# A nanobody against a Streptomyces DUF317 domain-containing protein

The surface that this nanobody covered on its target, a DUF317 domain-containing protein from Streptomyces, was a stretch of strands and adjoining loops, with exposed aromatic side chains among charged and polar ones. All structures and binding effects here were predicted by computation, and none was measured.

Target sequence: MWFETSPRHLAGRGDPRHITQALRAAGWSNHSDPDYPHVILASPDQRYALALEPENESYSKWWRISCTSDTENWYAQFGGNTPVEILAGFTDALLAPIPQTAPDVWSTLTAAGWSYTRDERGHELAEHPDGIMQLRRWNRTTSWNTGFIACALLPDSLGGQETVWEAHLGNAPHLAAAFATALVDPAPVARAEFDVPHSHLVTQKPGGRQGNDLAKQHAARLAQARAAAVRNRRTALTTQPIPSSAPAAPIAAGPRR

Starting nanobody: QVQLQESGGGLVQAGGSLRLSCAASGNISIFDTMGWYRQAPGKEREFVAGINDFQTKYADSVKGRFTISRDNAKNTVYLQMNSLKPEDTAVYYCAAVRMRSSAEYWGQGTQVTVSS

Structure prediction before any mutation:
Amino acid sequence: MWFETSPRHLAGRGDPRHITQALRAAGWSNHSDPDYPHVILASPDQRYALALEPENESYSKWWRISCTSDTENWYAQFGGNTPVEILAGFTDALLAPIPQTAPDVWSTLTAAGWSYTRDERGHELAEHPDGIMQLRRWNRTTSWNTGFIACALLPDSLGGQETVWEAHLGNAPHLAAAFATALVDPAPVARAEFDVPHSHLVTQKPGGRQGNDLAKQHAARLAQARAAAVRNRRTALTTQPIPSSAPAAPIAAGPRR
Amino acid sequence: QVQLQESGGGLVQAGGSLRLSCAASGNISIFDTMGWYRQAPGKEREFVAGINDFQTKYADSVKGRFTISRDNAKNTVYLQMNSLKPEDTAVYYCAAVRMRSSAEYWGQGTQVTVSS
């Protein structure tokens, strides 16, 4: 039985097939080792690589996505409790043309009621009214790695903070904006009862007799990803050889456990 | 609060090598980025090398000669400096960044002097 779960930023990971099957439907090639509990995908044009490694060692590195091209290089990573419907904002934007004008990440969040500040060093912060969810842009000149960081943080019993999930979105504003749009969407997401990190922080309502509606919604999502691949083929007259290797996946941080 | 302490500086002849260490008083796995910067007398502080969970990066002036690494078990970041030149003479600073809190941590620096 599934439940309509809100707010989505606290709804937990969901089903990773929401991401991986959509990318496969869009023509991403599978480079996974079937004996290993991971998913490794590469975009048809070899620009993007995605790794999903659901491990118990480093929760912050379950999803790793990289871009390698003549004009663009970045890394993004997403923690294991990043809701797949929010992550889908980022990954679906990889299937679309890069917009000519960079979207305004901050106006999307402030229109949804988030606060916004910019400090004297140029760092930008938007915070959800719940005091848990935040999105930050790191702009310090002393850092060679700039980008957008999204965090869901709770106070812990020792005066510190518990990380519910954390995502480093890279430095492409259109991807951060797509992520932010998915993040602020008030529509509930489907979860099994109590299959959330902190059940007391979410509202769960029974989905009733809508189980086959979820299957239909998923099939529609896959069809949309296939249609995007067809449109891309119609607009591109390229013959791409089967690659001898996929674009480099992000380097794993440590041993599996 | 996390403190960073550099060591390993000193006087060396051109062509020689030094290994700098940056020991942290706390768990370095919380930092998004750690790195080395240097400042020669009368000049602005400049980036030397950086490391995060995905990659290393080097200033063009040190590529191929310097190597950054880290040991999370020892809470230490290293800078191996080979083929040293007189223009490498500077105070070398270790820095660590935690982006989600806008926090920067700096060591007090260690002097490296390369004689011709």
């Amino acid at each position: 039985m599934w439940f309509e779960t809100s707010p989505r930023h606290l709804a937990g990971r969901g089903d990773p097939r929401h991401i991986t099957q959509a990318l496969r439907a869009a023509g991403w090639s599978n480079h996974s080792d079937p004996d290993y509990p991971h998913v490794i995908l590469a975009s048809p044009d070899q620009r993007y690589a995605l790794a999903l490694e659901p491990e118990n060692e480093s929760y912050s590195k379950w999803w790793r996505i990289s871009c390698t091209s003549d004009t663009e290089n970045w890394y993004a990573q997403f923690g294991g409790n990043t809701p797949v419907e929010i992550l889908a904002g980022f990954t679906d934007a990889l299937l679309a043309p890069i917009p000519q004008t960079a979207p305004d990440v901050w106006s999307t969040l402030t229109a949804a009621g988030w606060s916004y500040t910019r400090d004297e060093r140029g760092h930008e912060l938007a915070e959800h009214p719940d005091g848990i969810m935040q999105l930050r842009r790191w702009n310090r000149t002393t850092s060679w790695n700039t980008g957008f960081i999204a965090c869901a943080l709770l106070p812990d019993s020792l005066g510190g903070q518990e990380t519910v999930w954390e995502a480093h979105l890279g430095n492409a504003p259109h991807l951060a904006a797509a992520f932010a749009t998915a993040l602020v969407d008030p529509a509930p997401v489907a979860r099994a009862e109590f299959d959330v990190p902190h059940s007391h922080l979410v509202t769960q309502k029974p989905g009733g007799r809508q189980g086959n509606d979820l299957a239909k919604q998923h099939a529609a999502r896959l069809a949309q990803a296939r249609a995007a691949a067809v449109r891309n083929r119609r607009t591109a007259l390229t013959t791409q050889p089967i690659p001898s290797s996929a674009p480099a996946a992000p380097i794993a941080a440590g041993p599996r456990r | 609060q996390v403190q960073l302490q550099e060591s390993g500086g000193g006087l060396v002849q051109a062509g020689g090598s030094l290994r700098l260490s940056c020991a942290a008083s706390g768990n370095i796995s919380i930092f998004d980025t750690m790195g080395w910067y240097r400042q020669a007398p009368g000049k602005e502080r400049e980036f030397v090398a950086g490391i995060n969970d995905f990659q290393t990066k080097y200033a063009d002036s040190v590529k191929g000669r310097f190597t950054i690494s880290r040991d999370n078990a020892k809470n230490t970041v290293y800078l191996q400096m080979n083929s040293l030149k007189p223009e490498d003479t500077a105070v070398y600073y270790c820095a660590a960044v935690r982006m989600r809190s806008s926090a920067e941590y700096w060591g007090q620096g260690t002097q490296v002097t390369v004689s011709s």

Numbering runs sequentially along each chain and follows no antibody scheme. Edited residues belong to the binder, and the residues they touch belong to the target. Each mutant was built on and compared with the reference, the best design up to that point.

Mutant 1. The edits were aspartate 53 to tryptophan and phenylalanine 54 to tyrosine in CDR2, and serine 102 to glutamate in CDR3. Asp53 had formed a salt bridge with Lys61, Phe54 had rested on Tyr75 and Gln77, and Ser102 had hydrogen-bonded to Arg121 and Arg136. Predicted affinity decreased, and the starting design remained the reference. No reliable pose emerged, though removing the partner of Lys61 may have contributed.

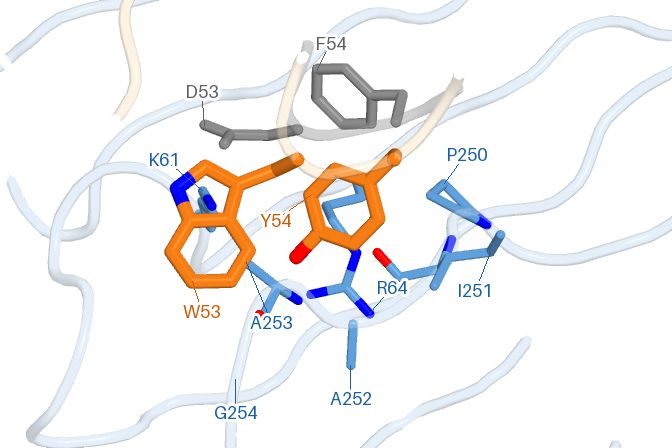
Aspartate 53 to tryptophan and phenylalanine 54 to tyrosine near target Lys61 and Arg64, with old side chains gray, new ones orange and target residues blue. Dashes in these pictures mark polar contacts in a single prediction; some don't hold up in repeat predictions, and the text doesn't count them.

Mutant 2. CDR3 received arginine 100 to lysine, serine 102 to tyrosine and glutamate 104 to aspartate. Arg100 had paired with Glu166, Ser102 had bonded to Arg121 and Arg136, and Glu104 had reached Arg140 and Thr142. These edits decreased predicted affinity and were dropped. The pose was uncertain. Lysine and aspartate preserved charge but altered reach and bonding geometry, which may have mattered.

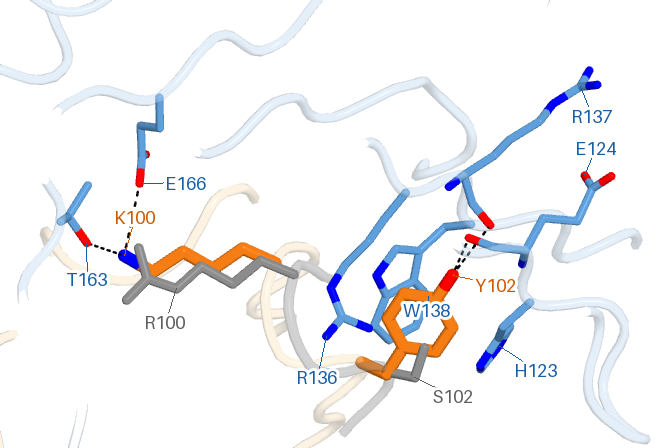
Arginine 100 to lysine and serine 102 to tyrosine near target Arg136, Trp138 and Glu166.

Mutant 3. Threonine 33 to serine, in CDR1, accompanied serine 102 to proline. Thr33 had lain against Trp144, while Ser102 had bonded to the two arginines. Predicted affinity increased, making this the reference. Ser33 still touched Trp144, and Pro102 packed against His123 and Trp138. The pose shifted, costing the binder's Asp32 its bond to His168 and letting its Gln55 bond to Asn73. Proline may have helped by stiffening CDR3 against aromatic rings, but the edits were not separated.

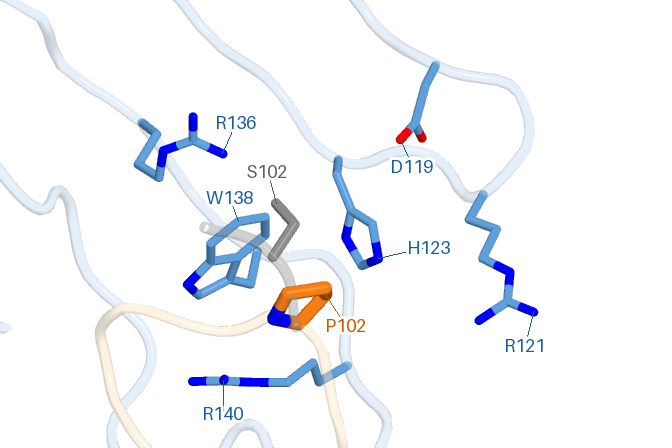
Serine 102 to proline among target Arg121, His123, Arg136 and Trp138.

Mutant 4. Next came methionine 99 to tyrosine and arginine 100 to tyrosine. Met99 had packed on Ile149 and His168, and Arg100 had engaged Cys151, Thr163 and Glu166. The pair brought an increase in predicted affinity and was carried forward. Tyr99 lay against Tyr75, Gln77 and His168. Tyr100 covered Ile149, Glu166, Ala167 and His168, and hydrogen-bonded to Gln77 and the His168 backbone. Broad rings with polar tips probably suited this partly polar strand surface well enough to outweigh the lost salt bridge.

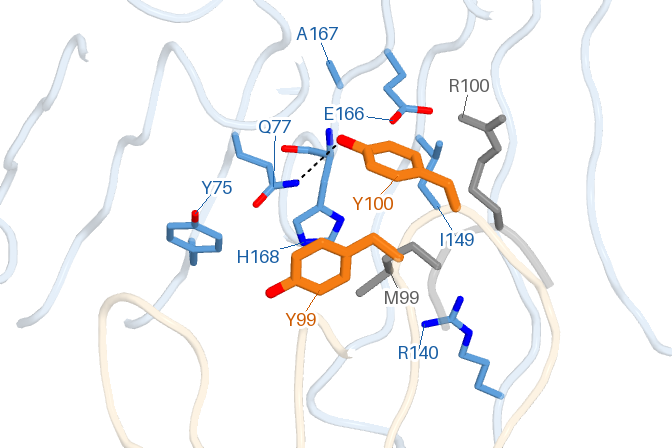
Methionine 99 to tyrosine and arginine 100 to tyrosine beside target Tyr75, Gln77, Ile149 and His168.

Mutant 5. The edits, both in CDR2, were glycine 50 to proline and asparagine 52 to methionine. Gly50 had grazed Trp144, and Asn52 had touched both Tyr75 and Trp144. Predicted affinity decreased sharply, so mutant 4 stayed the reference. The model could not place the binder reliably. Proline may have distorted the backbone, or methionine may have crowded the target's rings.

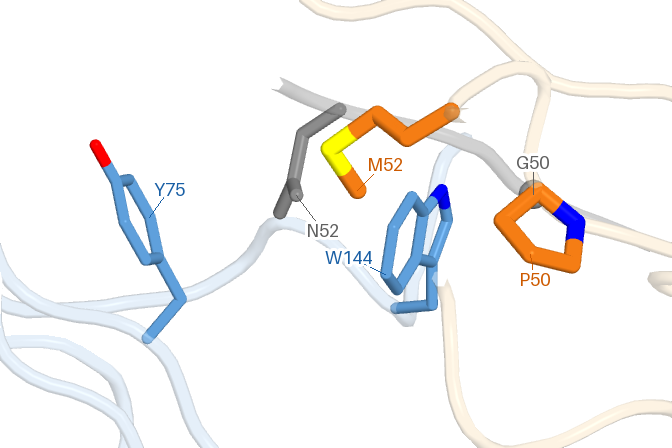
Glycine 50 to proline and asparagine 52 to methionine near target Tyr75 and Trp144.

Mutant 6. This combined isoleucine 51 to valine in CDR2 with tyrosine 100 to valine and proline 102 to isoleucine. Ile51 had only brushed Trp144, whereas Tyr100 had spanned the patch around Ile149 and His168, and Pro102 had met His123 and Trp138. A large decrease in predicted affinity ruled the set out. No dependable pose was found. Valine lacked tyrosine's reach and hydroxyl, and isoleucine lacked proline's rigidity, so either could have contributed.

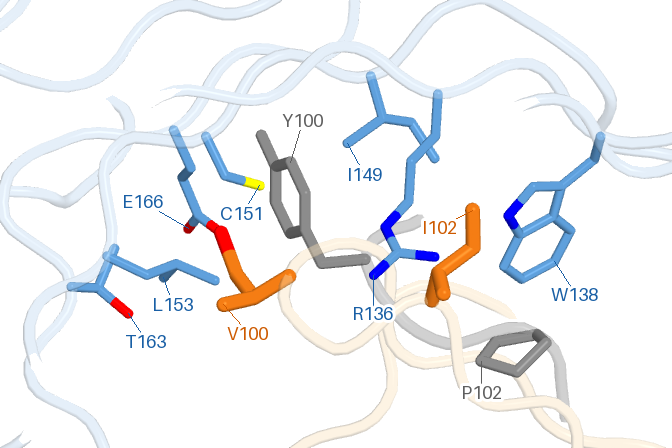
Tyrosine 100 to valine and proline 102 to isoleucine near target Trp138, Ile149 and Glu166.

Mutant 7. Glycine 50 to serine was paired with proline 102 to lysine. Gly50 had sat at the edge of Trp144, and Pro102 against His123 and Trp138. Predicted affinity decreased steeply, and the reference stood. The placement was unresolved. A flexible, positive lysine plausibly fitted poorly near the target's arginines, although position 50 may also have needed to stay small.

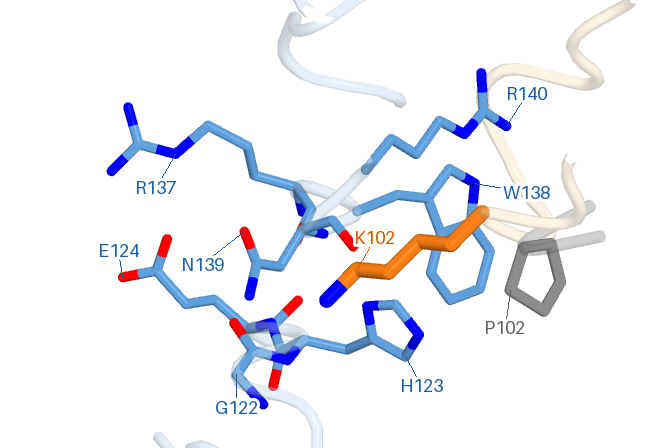
Proline 102 to lysine near target His123, Trp138 and Arg140.

Mutant 8. The edits were methionine 34 to glycine in CDR1, tyrosine 99 to proline and glutamate 104 to tyrosine. Met34 had hardly touched Trp144. Tyr99 had added backbone bonds to Trp138 and Arg140 to its ring contacts, and Glu104 had bonded to Thr141 and Thr142. The mutant was discarded after a large decrease in predicted affinity. It had no trustworthy pose. Proline removed both a ring and a backbone hydrogen-bond donor, while glycine may have weakened the nanobody's core.

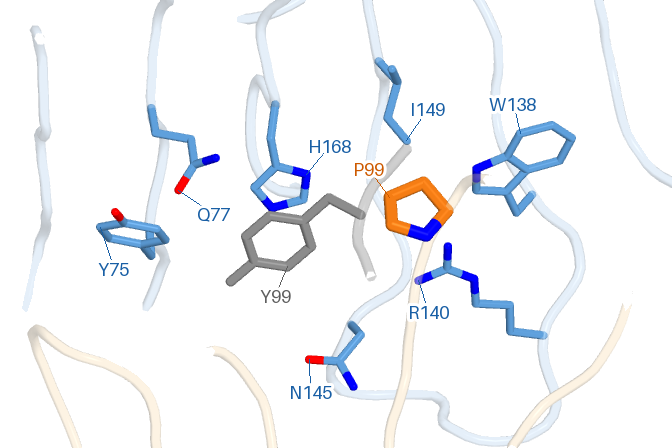
Tyrosine 99 to proline among target Tyr75, Gln77, Trp138 and His168.

Mutant 9. CDR3 took valine 97 to glutamine and tyrosine 100 to tryptophan. Val97 had packed against Arg140 and Asn145, and Tyr100 had bonded to Gln77 and the His168 backbone. Predicted affinity decreased greatly, and neither edit was kept. With the pose in doubt, the cause was unclear, but tryptophan's larger ring may have been unable to reproduce tyrosine's fit and bonds.

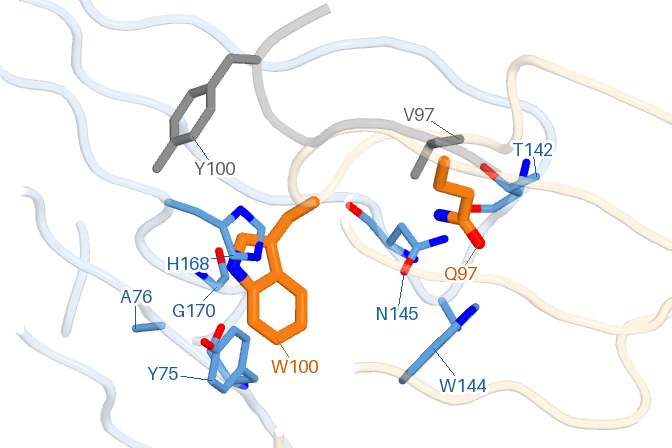
Valine 97 to glutamine and tyrosine 100 to tryptophan near target Tyr75, Asn145 and His168.

Mutant 10. Each CDR received an edit: isoleucine 30 to serine, phenylalanine 54 to asparagine and serine 101 to glutamate. Ile30 had made no lasting contact, Phe54 had leaned on residues including Arg64, Ser66 and Tyr75, and Ser101 had bonded to Arg140 through its backbone. Predicted affinity increased, and this became the reference. Asn54 hydrogen-bonded to Arg64 and Ser66 while still touching Tyr75, Glu101 made backbone bonds to Trp138 and Arg140, and Ser30 remained free. A small amide probably suited the polar neighbours of position 54, though credit belonged to the set.

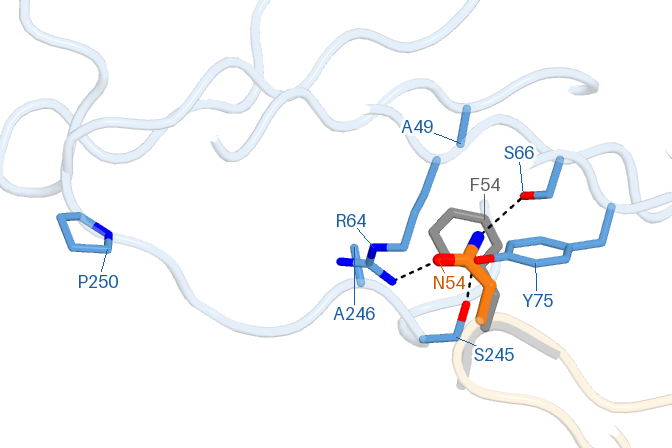
Phenylalanine 54 to asparagine beside target Arg64, Ser66 and Tyr75.

Mutant 11. Serine 33 to asparagine came with arginine 98 to glutamate in CDR3. Ser33 had hydrogen-bonded to Trp144 and Asn145, and the Arg98 backbone to Arg140. The result was a steep decrease in predicted affinity, leaving mutant 10 in place. No convincing pose was obtained. Asparagine may have been too large for the space, and the contacts did not explain any effect of the charge reversal.

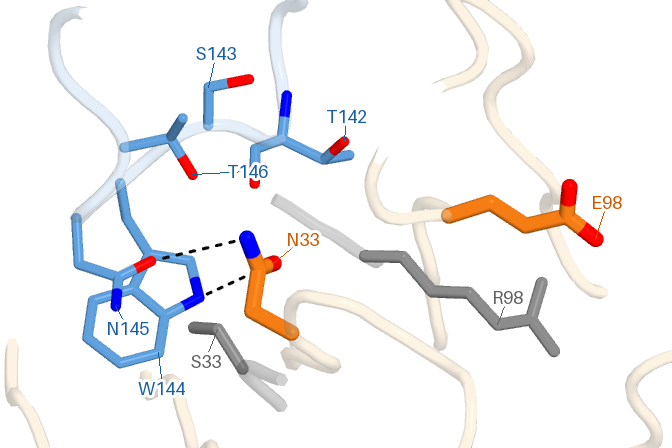
Serine 33 to asparagine and arginine 98 to glutamate near target Trp144 and Asn145.

Mutant 12. The edits were isoleucine 51 to phenylalanine and tyrosine 99 to phenylalanine. Ile51 had skimmed Trp144, while Tyr99 had packed on Tyr75, Gln77, Thr146 and His168 and bonded to Asn145. Predicted affinity was essentially unchanged, and the reference was retained. Phe51 stayed peripheral. Phe99 kept the packing but lost the Asn145 bond, suggesting that the ring mattered more than the hydroxyl.

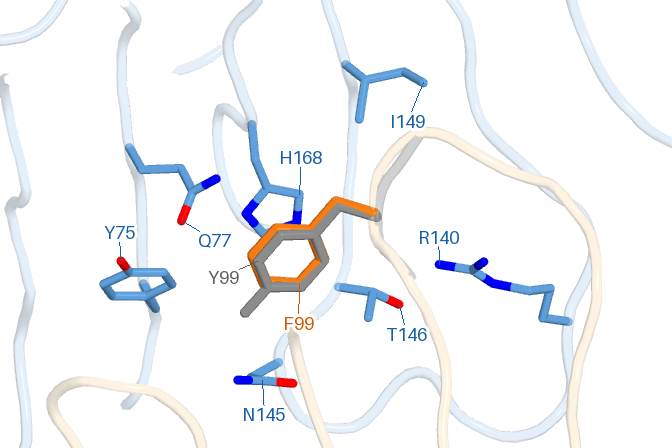
Tyrosine 99 to phenylalanine among target Tyr75, Gln77, Asn145 and His168.

Mutant 13. Asparagine 54 to histidine was combined with arginine 98 to tryptophan. Asn54 had bonded to Arg64 and Ser66, and Arg98 had contacted Arg140 through its backbone. Predicted affinity decreased markedly, and both edits were set aside. The binder's position was uncertain. Histidine may have missed the amide's bonds, or tryptophan may have disturbed the shape of CDR3.

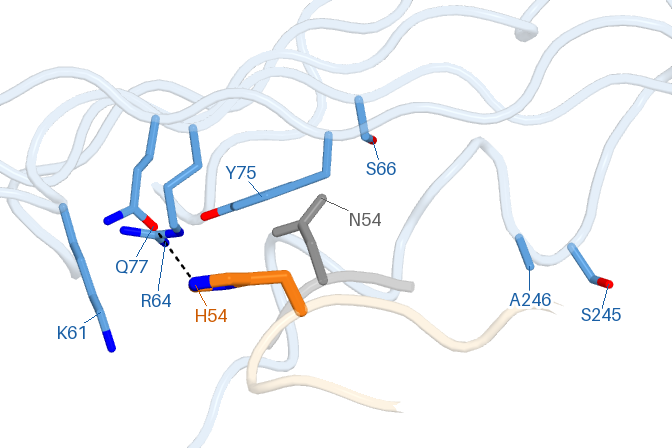
Asparagine 54 to histidine near target Arg64, Ser66 and Tyr75.

Mutant 14. Glutamine 55 to tyrosine and threonine 56 to isoleucine, in CDR2, joined glutamate 104 to serine. Gln55 had bonded to Thr68 and touched Trp144, Thr56 had grazed Asn73, and Glu104 had gripped Thr141 and Thr142. A large decrease in predicted affinity left the reference as it was. The nanobody adopted a different pose, with Tyr55 along Phe194 to Pro197 and neither Ile56 nor Ser104 in steady contact. Losing polar anchors in both loops may have released it from its site.

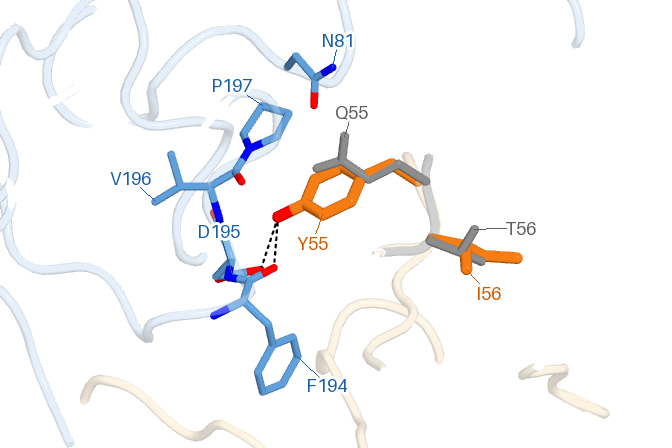
Glutamine 55 to tyrosine and threonine 56 to isoleucine, with target Phe194, Asp195, Val196 and Pro197.

Mutant 15. The edits were serine 33 to glycine and tyrosine 100 to arginine. Ser33 had bonded to Trp144 and Asn145, and Tyr100 to Gln77 and the His168 backbone. Predicted affinity decreased sharply, and the mutant was not adopted. Gly33 made only glancing contact. Arg100 regained its salt bridge with Glu166 but lacked tyrosine's bonds, and the binder's Gln55 and Lys57 came off Trp144. The charge pair apparently could not make up for these losses.

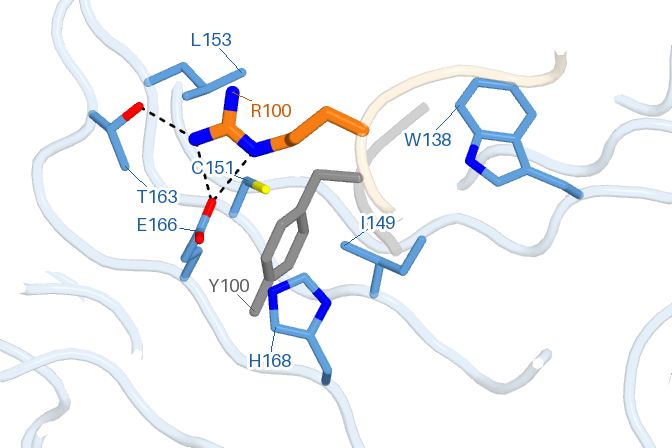
Tyrosine 100 to arginine near target Ile149, Thr163, Glu166 and His168.

The best design overall was mutant 10, which also carried the edits of mutants 3 and 4. Its predicted affinity was far above that of the start, and its interface was modelled with confidence.

Final nanobody: QVQLQESGGGLVQAGGSLRLSCAASGNISSFDSMGWYRQAPGKEREFVAGINDNQTKYADSVKGRFTISRDNAKNTVYLQMNSLKPEDTAVYYCAAVRYYEPAEYWGQGTQVTVSS

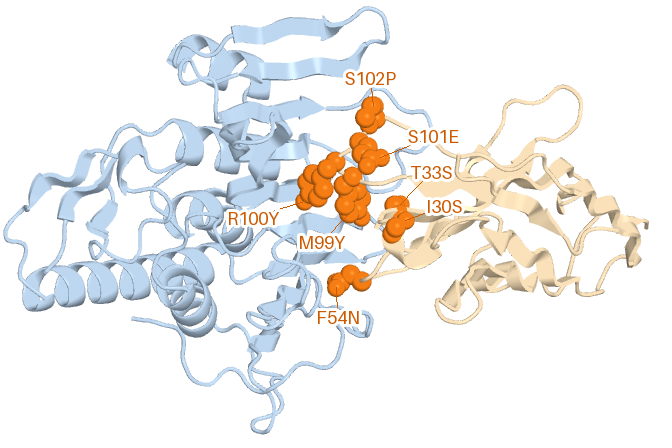
The final complex, with the target pale blue, the binder pale orange and side chains that differ from the start as orange spheres.

The predictions favored a binder that laid two CDR3 rings across the target's strands: tyrosine or phenylalanine at 99, against Tyr75 and His168, and tyrosine at 100, covering Ile149 and bonding to Gln77. They also favored proline at 102 against His123 and Trp138, and glutamate at 104 reaching Thr141 and Thr142. The target's Trp144 was best surrounded by the binder's small, polar Ser33 together with Phe47, Asn52, Gln55 and Lys57. In CDR2, aspartate at 53 suited Lys61, and asparagine at 54 suited Arg64 and Ser66.

Since edits always came in groups, these preferences remained inferences. On that footing, the predictions argued against proline at 50 or 99, replacing Gly50 or Arg98, changing the size of Ser33, and giving up Tyr100, Pro102 or Glu104.